# Side-chain choices in a minibinder against a CSD domain-containing protein

Target, a protein containing a cold-shock domain (CSD): MATGTMKKRVEGKDFRFITPDEGGNDLFSFKDAYPGETPEDKKKYMDDLNEGDKVSFDVEQSEKGPRAVDIKRAE

Starting binder, a helical design of 81 residues: SAELKRLMKELDELVAEAKRVSFALYLESLEVFEEGRNLLDQFAKAPPGPSKDNVRNKFRQIAGFLQDKIDEEKRRQAANQ

A model of the two together, with the target as the first chain:
Amino acid sequence: MATGTMKKRVEGKDFRFITPDEGGNDLFSFKDAYPGETPEDKKKYMDDLNEGDKVSFDVEQSEKGPRAVDIKRAE
Amino acid sequence: SAELKRLMKELDELVAEAKRVSFALYLESLEVFEEGRNLLDQFAKAPPGPSKDNVRNKFRQIAGFLQDKIDEEKRRQAANQ
Repeated sequence: MATGTMKKRVEGKDFRFITPDEGGNDLFSFKDAYPGETPEDKKKYMDDLNEGDKVSFDVEQSEKGPRAVDIKRAE
Repeated sequence: SAELKRLMKELDELVAEAKRVSFALYLESLEVFEEGRNLLDQFAKAPPGPSKDNVRNKFRQIAGFLQDKIDEEKRRQAANQ
């Protein structure tokens, strides 16, 4: 379980980047990594987060790098 | 530069593969493909150093995500055969 802060929105896109609290490069996140019953609910959750809002997440490793998954607001 | 051309080719191949595998997948991922292009434009303009490295890293994450989505769709289609 890692934590970080949301970066500025990318104009209604289905993805956002997160700055990890532990440092390192920004982490990519796609809307389906956010909470919600439907894709629309997940996107709304992602879009409702403001730049600087705290989130918790897991880091999923892949051949081409990490990304954030299971993302939720942390306070 | 040779690195830029290599990255551009990688993104082009991902677009082509997505369209071949599932045009619906391509459309669902269109905004991510567009961000890939935006990052390559930033990469081309960035001076050598940490800023350029950060852009490269973001592009690699985007490309990896796109490849994973394509691979997932291939597995879904194979399971339905």

The site centres on the target's strand residues Phe15, Phe17, Phe28 and Phe30. Around this aromatic patch lie loops bearing Lys13, Asp14, Asn25, Asp26 and Lys64, along with Arg67 on a strand and Asp32 in a helix. The binder meets this surface mainly through helices 2 and 3.

All structures and outcomes here are computed, and none has been checked by experiment. Each trial is compared with its parent, the best design up to that point.

## 1. Asn54→Asp + Gln61→Phe + Lys69→His

With these three substitutions in helix 3, predicted affinity is far lower. In the parent, Gln61 hydrogen-bonds to the backbone of target Asp26 and Phe28, Lys69 forms a salt bridge with target Asp32, and Asn54 grazes target Asn25 and Asp26. The variant cannot be placed reliably. Lost hydrogen bonds, a lost charge pair and an acid beside target Asp26 are all plausible causes.

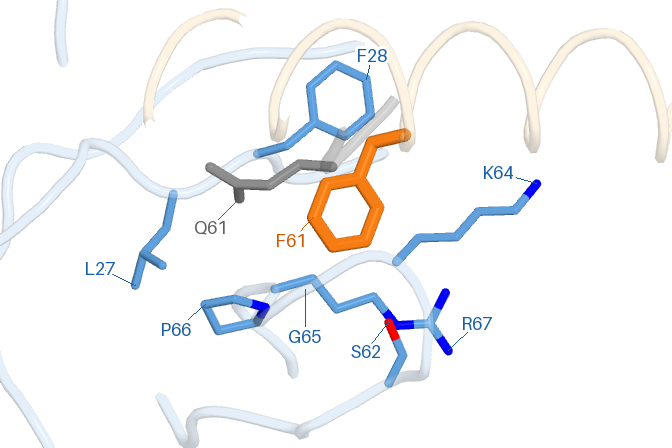
Gln61→Phe near target Leu27, Phe28 and Pro66, with the old side chain gray, the new one orange and target residues blue. Here and below, any dashes link polar atoms that lie close in one sampled model; the text follows the consensus of the predictions, so the two can differ.

## 2. Lys58→Tyr + Ala63→Glu + Phe65→Met

The modelled interface deteriorates sharply under this helix 3 combination, leaving no trustworthy binding geometry. The parent's Lys58 lies against target Phe17 and pairs with Asp26, while its Phe65 contacts target Phe28, Phe30 and Arg67. Ala63 only brushes target Lys64. Tyrosine gives up the charge and methionine the ring, but their effects cannot be separated from each other or from the glutamate's.

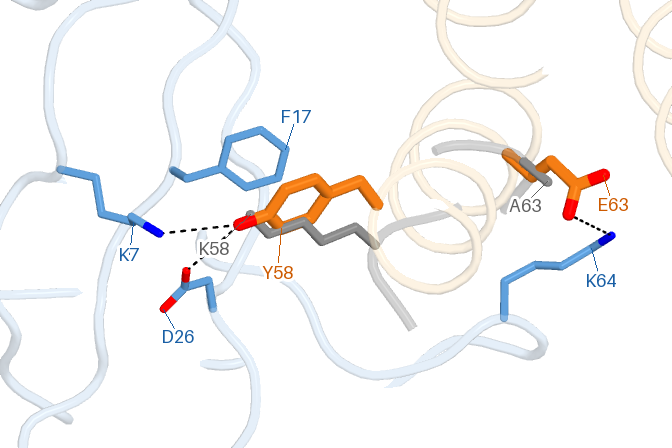
Lys58→Tyr and Ala63→Glu, with target Phe17, Asp26 and Lys64.

## 3. Arg60→Leu

Leucine at this helix 3 position leaves predicted affinity essentially unchanged, and the parent is kept. Both side chains make only glancing contact with target Lys64, which suggests that the position is too peripheral for its charge to matter much.

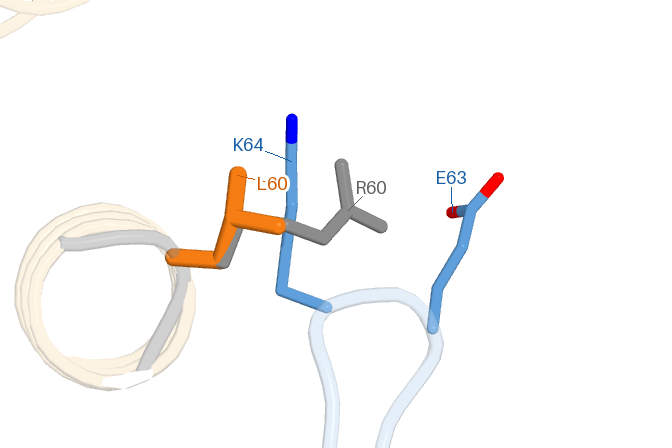
Arg60→Leu beside target Glu63 and Lys64.

## 4. Arg60→Met + Phe65→Ala + Asp68→Glu

Together, these helix 3 substitutions are expected to reduce affinity greatly, and the variant's placement is uncertain. Alanine removes the ring that meets target Phe28 and Phe30. Glutamate lengthens the acid that pairs with target Arg67, and methionine replaces a marginal neighbour of target Lys64. The missing ring is a reasonable suspect, though this trial does not isolate it.

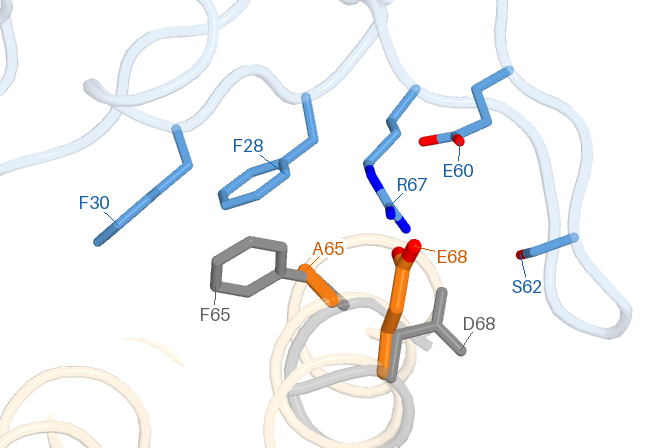
Asp68→Glu and Phe65→Ala laid onto the parent's pose, with target Phe28, Phe30 and Arg67.

## 5. Glu31→Asp

Predicted affinity is higher when this helix 2 acid is shortened by one methylene. Like glutamate, aspartate rests against target Lys13 and hydrogen-bonds to the backbone of Asp14, whose negative charge remains close. It also touches target Phe15, so a snugger fit seems a likelier explanation than relief of repulsion. This variant becomes the parent.

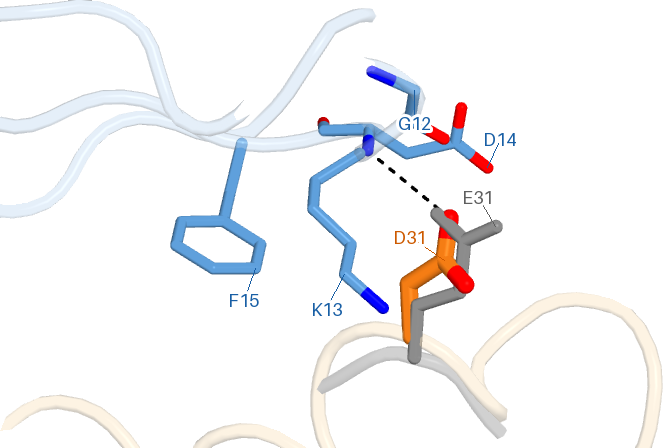
Glu31→Asp with target Lys13, Asp14 and Phe15.

## 6. Asn57→Ser

The modelled interface improves greatly with serine at this helix 3 position. Both residues contact target Asn25, and the differences appear elsewhere. Binder Asn54 now settles against target Asn25 and hydrogen-bonds to the backbone of Asp26. Binder Glu35 reaches target Phe17, while Phe65 loses touch with target Arg67. The smaller side chain may let the helix seat better against the loop. Ser57 is carried forward.

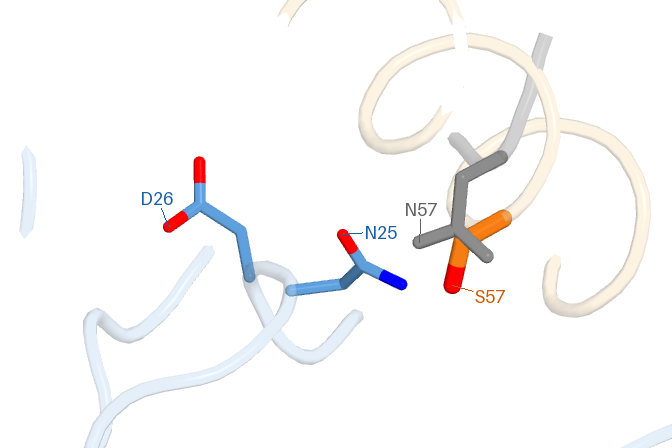
Asn57→Ser beside target Asn25 and Asp26.

## 7. Asn54→Leu

Placing leucine one turn before Ser57 is expected to reduce affinity severely. Asn54 contacts target Asn25 and Asp26, hydrogen-bonding to both the backbone and side chain of the latter. Leucine, similar in size but nonpolar, keeps only the Asn25 contact. The lost bonds probably outweigh the gains elsewhere, which include a hydrogen bond from binder Ser57 to target Asn25.

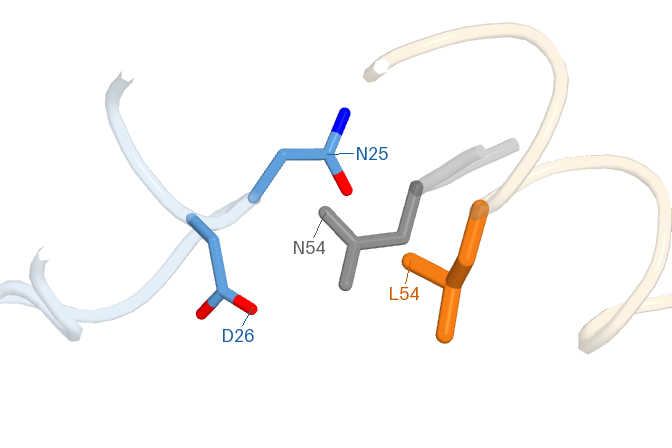
Asn54→Leu beside target Asn25 and Asp26.

## 8. Phe65→Thr

Threonine at this helix 3 position gives much lower predicted affinity. The parent's ring spans target Phe28 and Phe30, whereas the small, branched threonine reaches only Phe28. Binder Lys69 picks up a contact with target Phe30, but apparently cannot stand in for the ring.

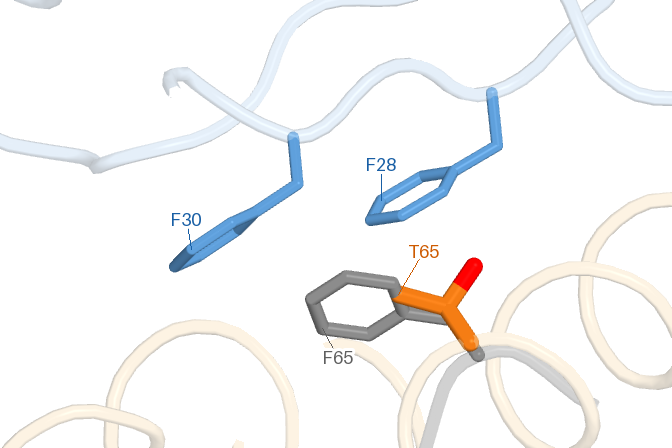
Phe65→Thr with target Phe28 and Phe30.

## 9. Phe65→Tyr

Adding a hydroxyl to the same ring makes the modelled interface deteriorate badly. Tyrosine keeps target Phe28 and Phe30 and adds Arg67, while binder Ser57 gains a hydrogen bond to target Asn25. These contacts do not explain the loss. One possibility is that the hydroxyl sheds water without finding a good partner.

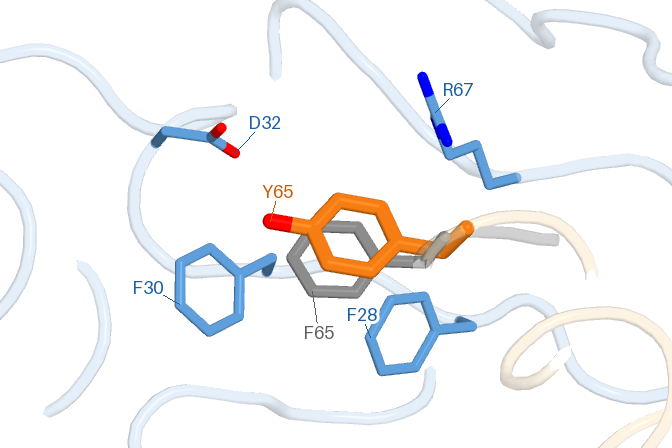
Phe65→Tyr among target Phe28, Phe30, Asp32 and Arg67.

## 10. Ser29→His + Asp31→Gln + Arg60→Leu

This combination is expected to enhance affinity. On helix 2, His29 reaches target Phe30, where serine had no lasting contact. Gln31 still touches target Lys13 and bonds to the Asp14 backbone. Being neutral, it avoids repulsion from Asp14, but it gives up the parent's Lys13 salt bridge and Phe15 contact. Binder Glu34 also loses its bridge to target Lys13, and Glu35 its contact with target Phe17.

Leu60 still only skims target Lys64 and made no difference in trial 3, so the benefit probably comes from one or both helix 2 substitutions. All three pass into the new parent.

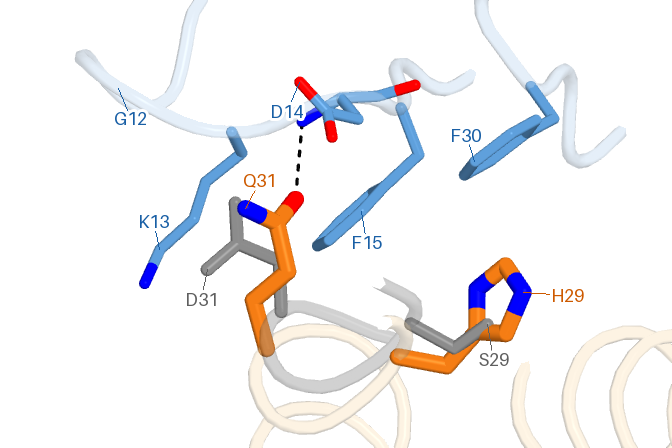
Asp31→Gln and Ser29→His, with target Lys13, Asp14, Phe15 and Phe30.

## 11. Gly64→Asp

Predicted affinity holds level with aspartate at this helix 3 position, so the parent stays. Glycine hardly reaches target Lys64, whereas aspartate lies against it, hydrogen-bonds to target Ser62 and forms a salt bridge with target Arg67. The cost of stripping water from these polar groups may cancel what the new bonds provide.

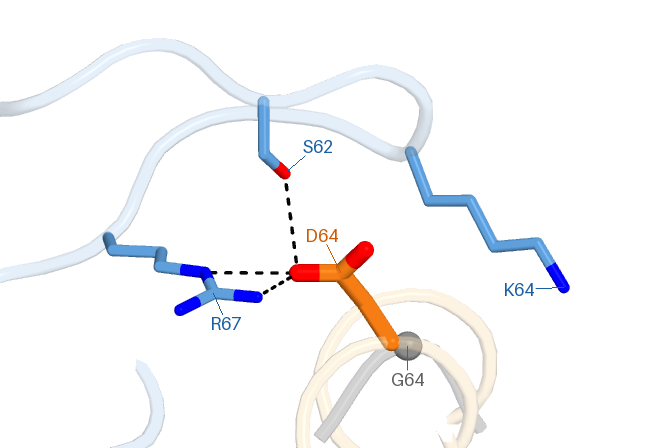
Gly64→Asp with target Ser62, Lys64 and Arg67.

## 12. Gln61→Asn

Shortening this helix 3 amide leaves predicted affinity far lower. Gln61 hydrogen-bonds to the backbone of target Asp26 and Phe28 while nestling against Leu27, Phe28 and Pro66. Asparagine bonds to the backbone of Phe28 and Pro66 instead, and packs only against Phe28. Glutamine's extra reach appears necessary to engage target Asp26 and fill this space.

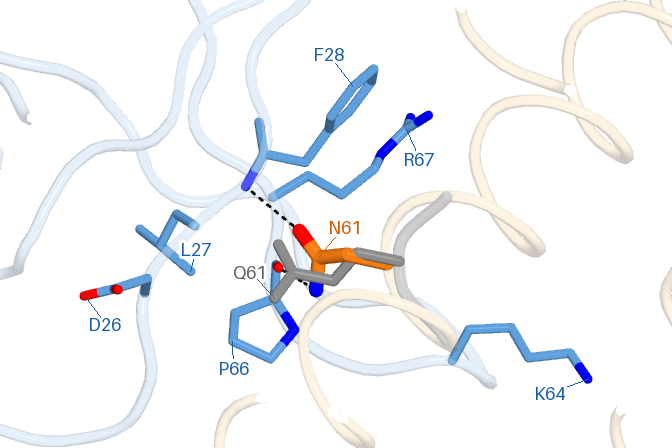
Gln61→Asn among target Asp26, Leu27, Phe28 and Pro66.

## 13. Gly64→Thr + Gln67→Met + Asp71→Glu

The modelled interface is about as good with these helix 3 substitutions as without, and they are not kept. Thr64 and Met67 both lean on target Lys64, where their predecessors made little or no contact. Position 71 has no steady partner either way, and binder Gln61 loses its contact with target Pro66. Packing against a flexible loop lysine may be worth little.

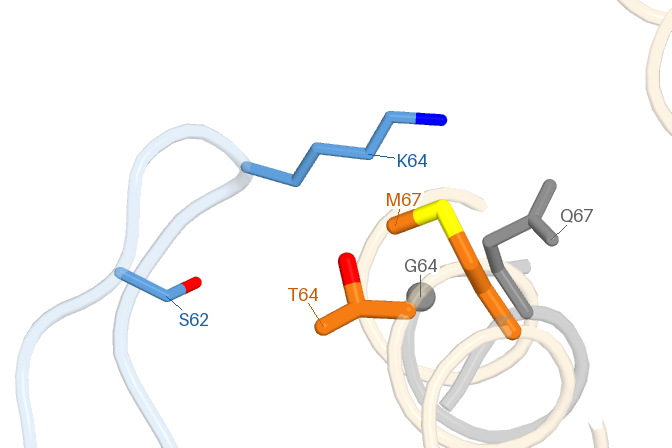
Gly64→Thr and Gln67→Met near target Ser62 and Lys64.

## 14. Gln61→Phe

Made on its own, this substitution from trial 1 is expected to reduce affinity sharply. The ring contacts target Leu27, Phe28, Gly65 and Pro66, but cannot supply glutamine's hydrogen bonds to the backbone of Asp26 and Phe28. Nonpolar bulk seems a poor trade where the target's backbone needs polar partners.

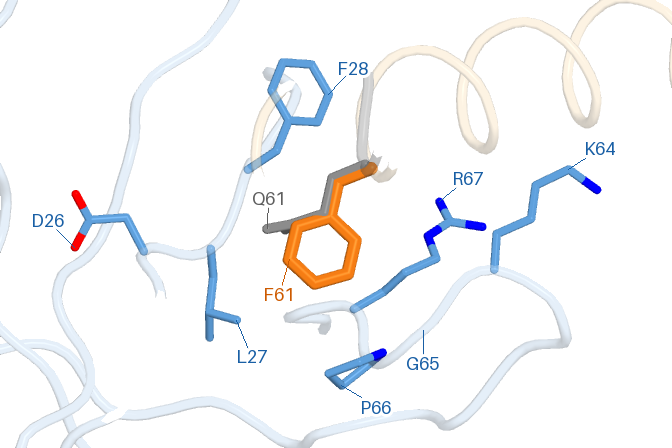
Gln61→Phe among target Asp26, Leu27, Phe28, Gly65 and Pro66.

## 15. Gln31→Asn + Glu35→Lys + Ser57→Tyr

With these substitutions across helices 2 and 3, the modelled interface deteriorates severely. Position 31 trades target Lys13 and Asp14 for a backbone hydrogen bond to Glu11, and position 35 leaves target Phe15 for Val10. Tyr57 extends beyond target Asn25 to Asp26, Leu27 and Pro66, bonding to the backbone of Phe28 and Pro66. The changed partners suggest a shifted binder, with tyrosine perhaps crowding binder Gln61, but no single substitution can be blamed.

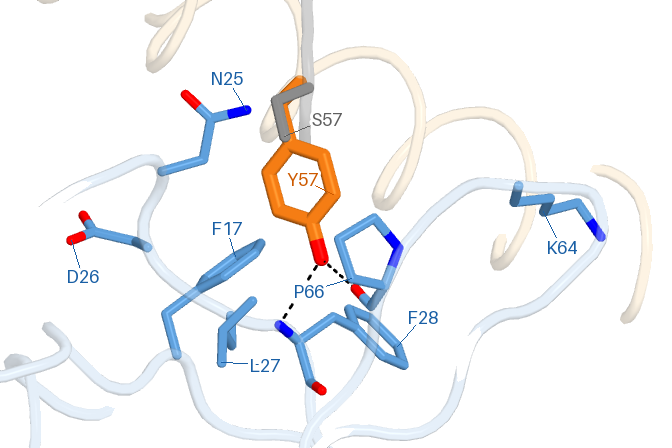
Ser57→Tyr with target Asn25, Asp26, Leu27, Phe28 and Pro66.

## 16. Phe65→Ile

Predicted affinity is much lower with isoleucine at this helix 3 position. It keeps target Phe28 and gains Arg67 but, like threonine, misses Phe30. Hydrophobicity alone appears insufficient, probably because a short, branched side chain cannot cover both target rings.

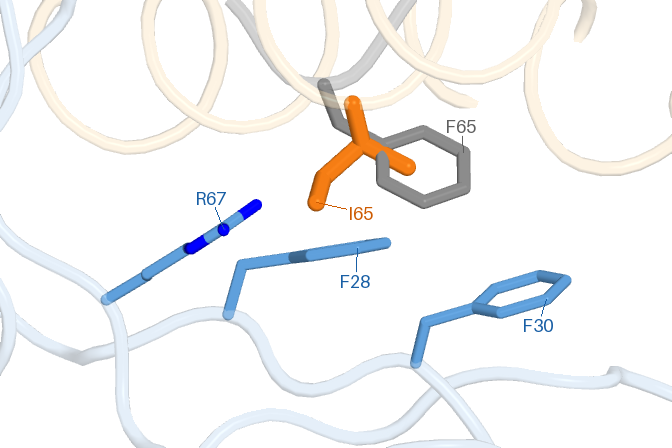
Phe65→Ile with target Phe28, Phe30 and Arg67.

## The best design and what the target asks for

The variant from trial 10 ranks highest: SAELKRLMKELDELVAEAKRVSFALYLEHLQVFEEGRNLLDQFAKAPPGPSKDNVRSKFLQIAGFLQDKIDEEKRRQAANQ

It differs from the start by Ser29→His + Glu31→Gln + Asn57→Ser + Arg60→Leu. Its predicted affinity is far higher than the start's, and its interface is modelled with confidence.

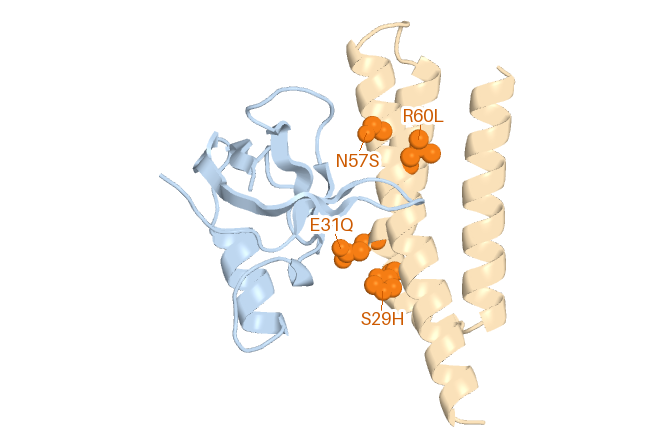
The whole final complex, with the target pale blue, the binder pale orange and side chains that differ from the start as orange spheres.

The predictions favor a helix 3 that combines aromatic packing with well-placed amides. Phe65 spans target Phe28 and Phe30, Gln61 bonds to the backbone of target Asp26 and Phe28, and Asn54 bonds to target Asp26, apparently helped by a small serine at 57. Binder Lys58 and Asp68 pair with target Asp26 and Arg67 respectively, and Ile62 meets target Phe28, though none of these three is tested alone.

On helix 2, the favored design has Val32 and Glu35 against the target's aromatic patch, His29 on target Phe30, and a neutral Gln31 bonded to the backbone of target Asp14. The last two are supported only in combination.

The predictions argue against threonine, isoleucine or even tyrosine at binder position 65, a shorter amide or a phenyl ring at 61, and leucine at 54. They show little reward for extra contacts around target Lys64, and favor preserving the fit to the target's phenylalanines and neighbouring backbone.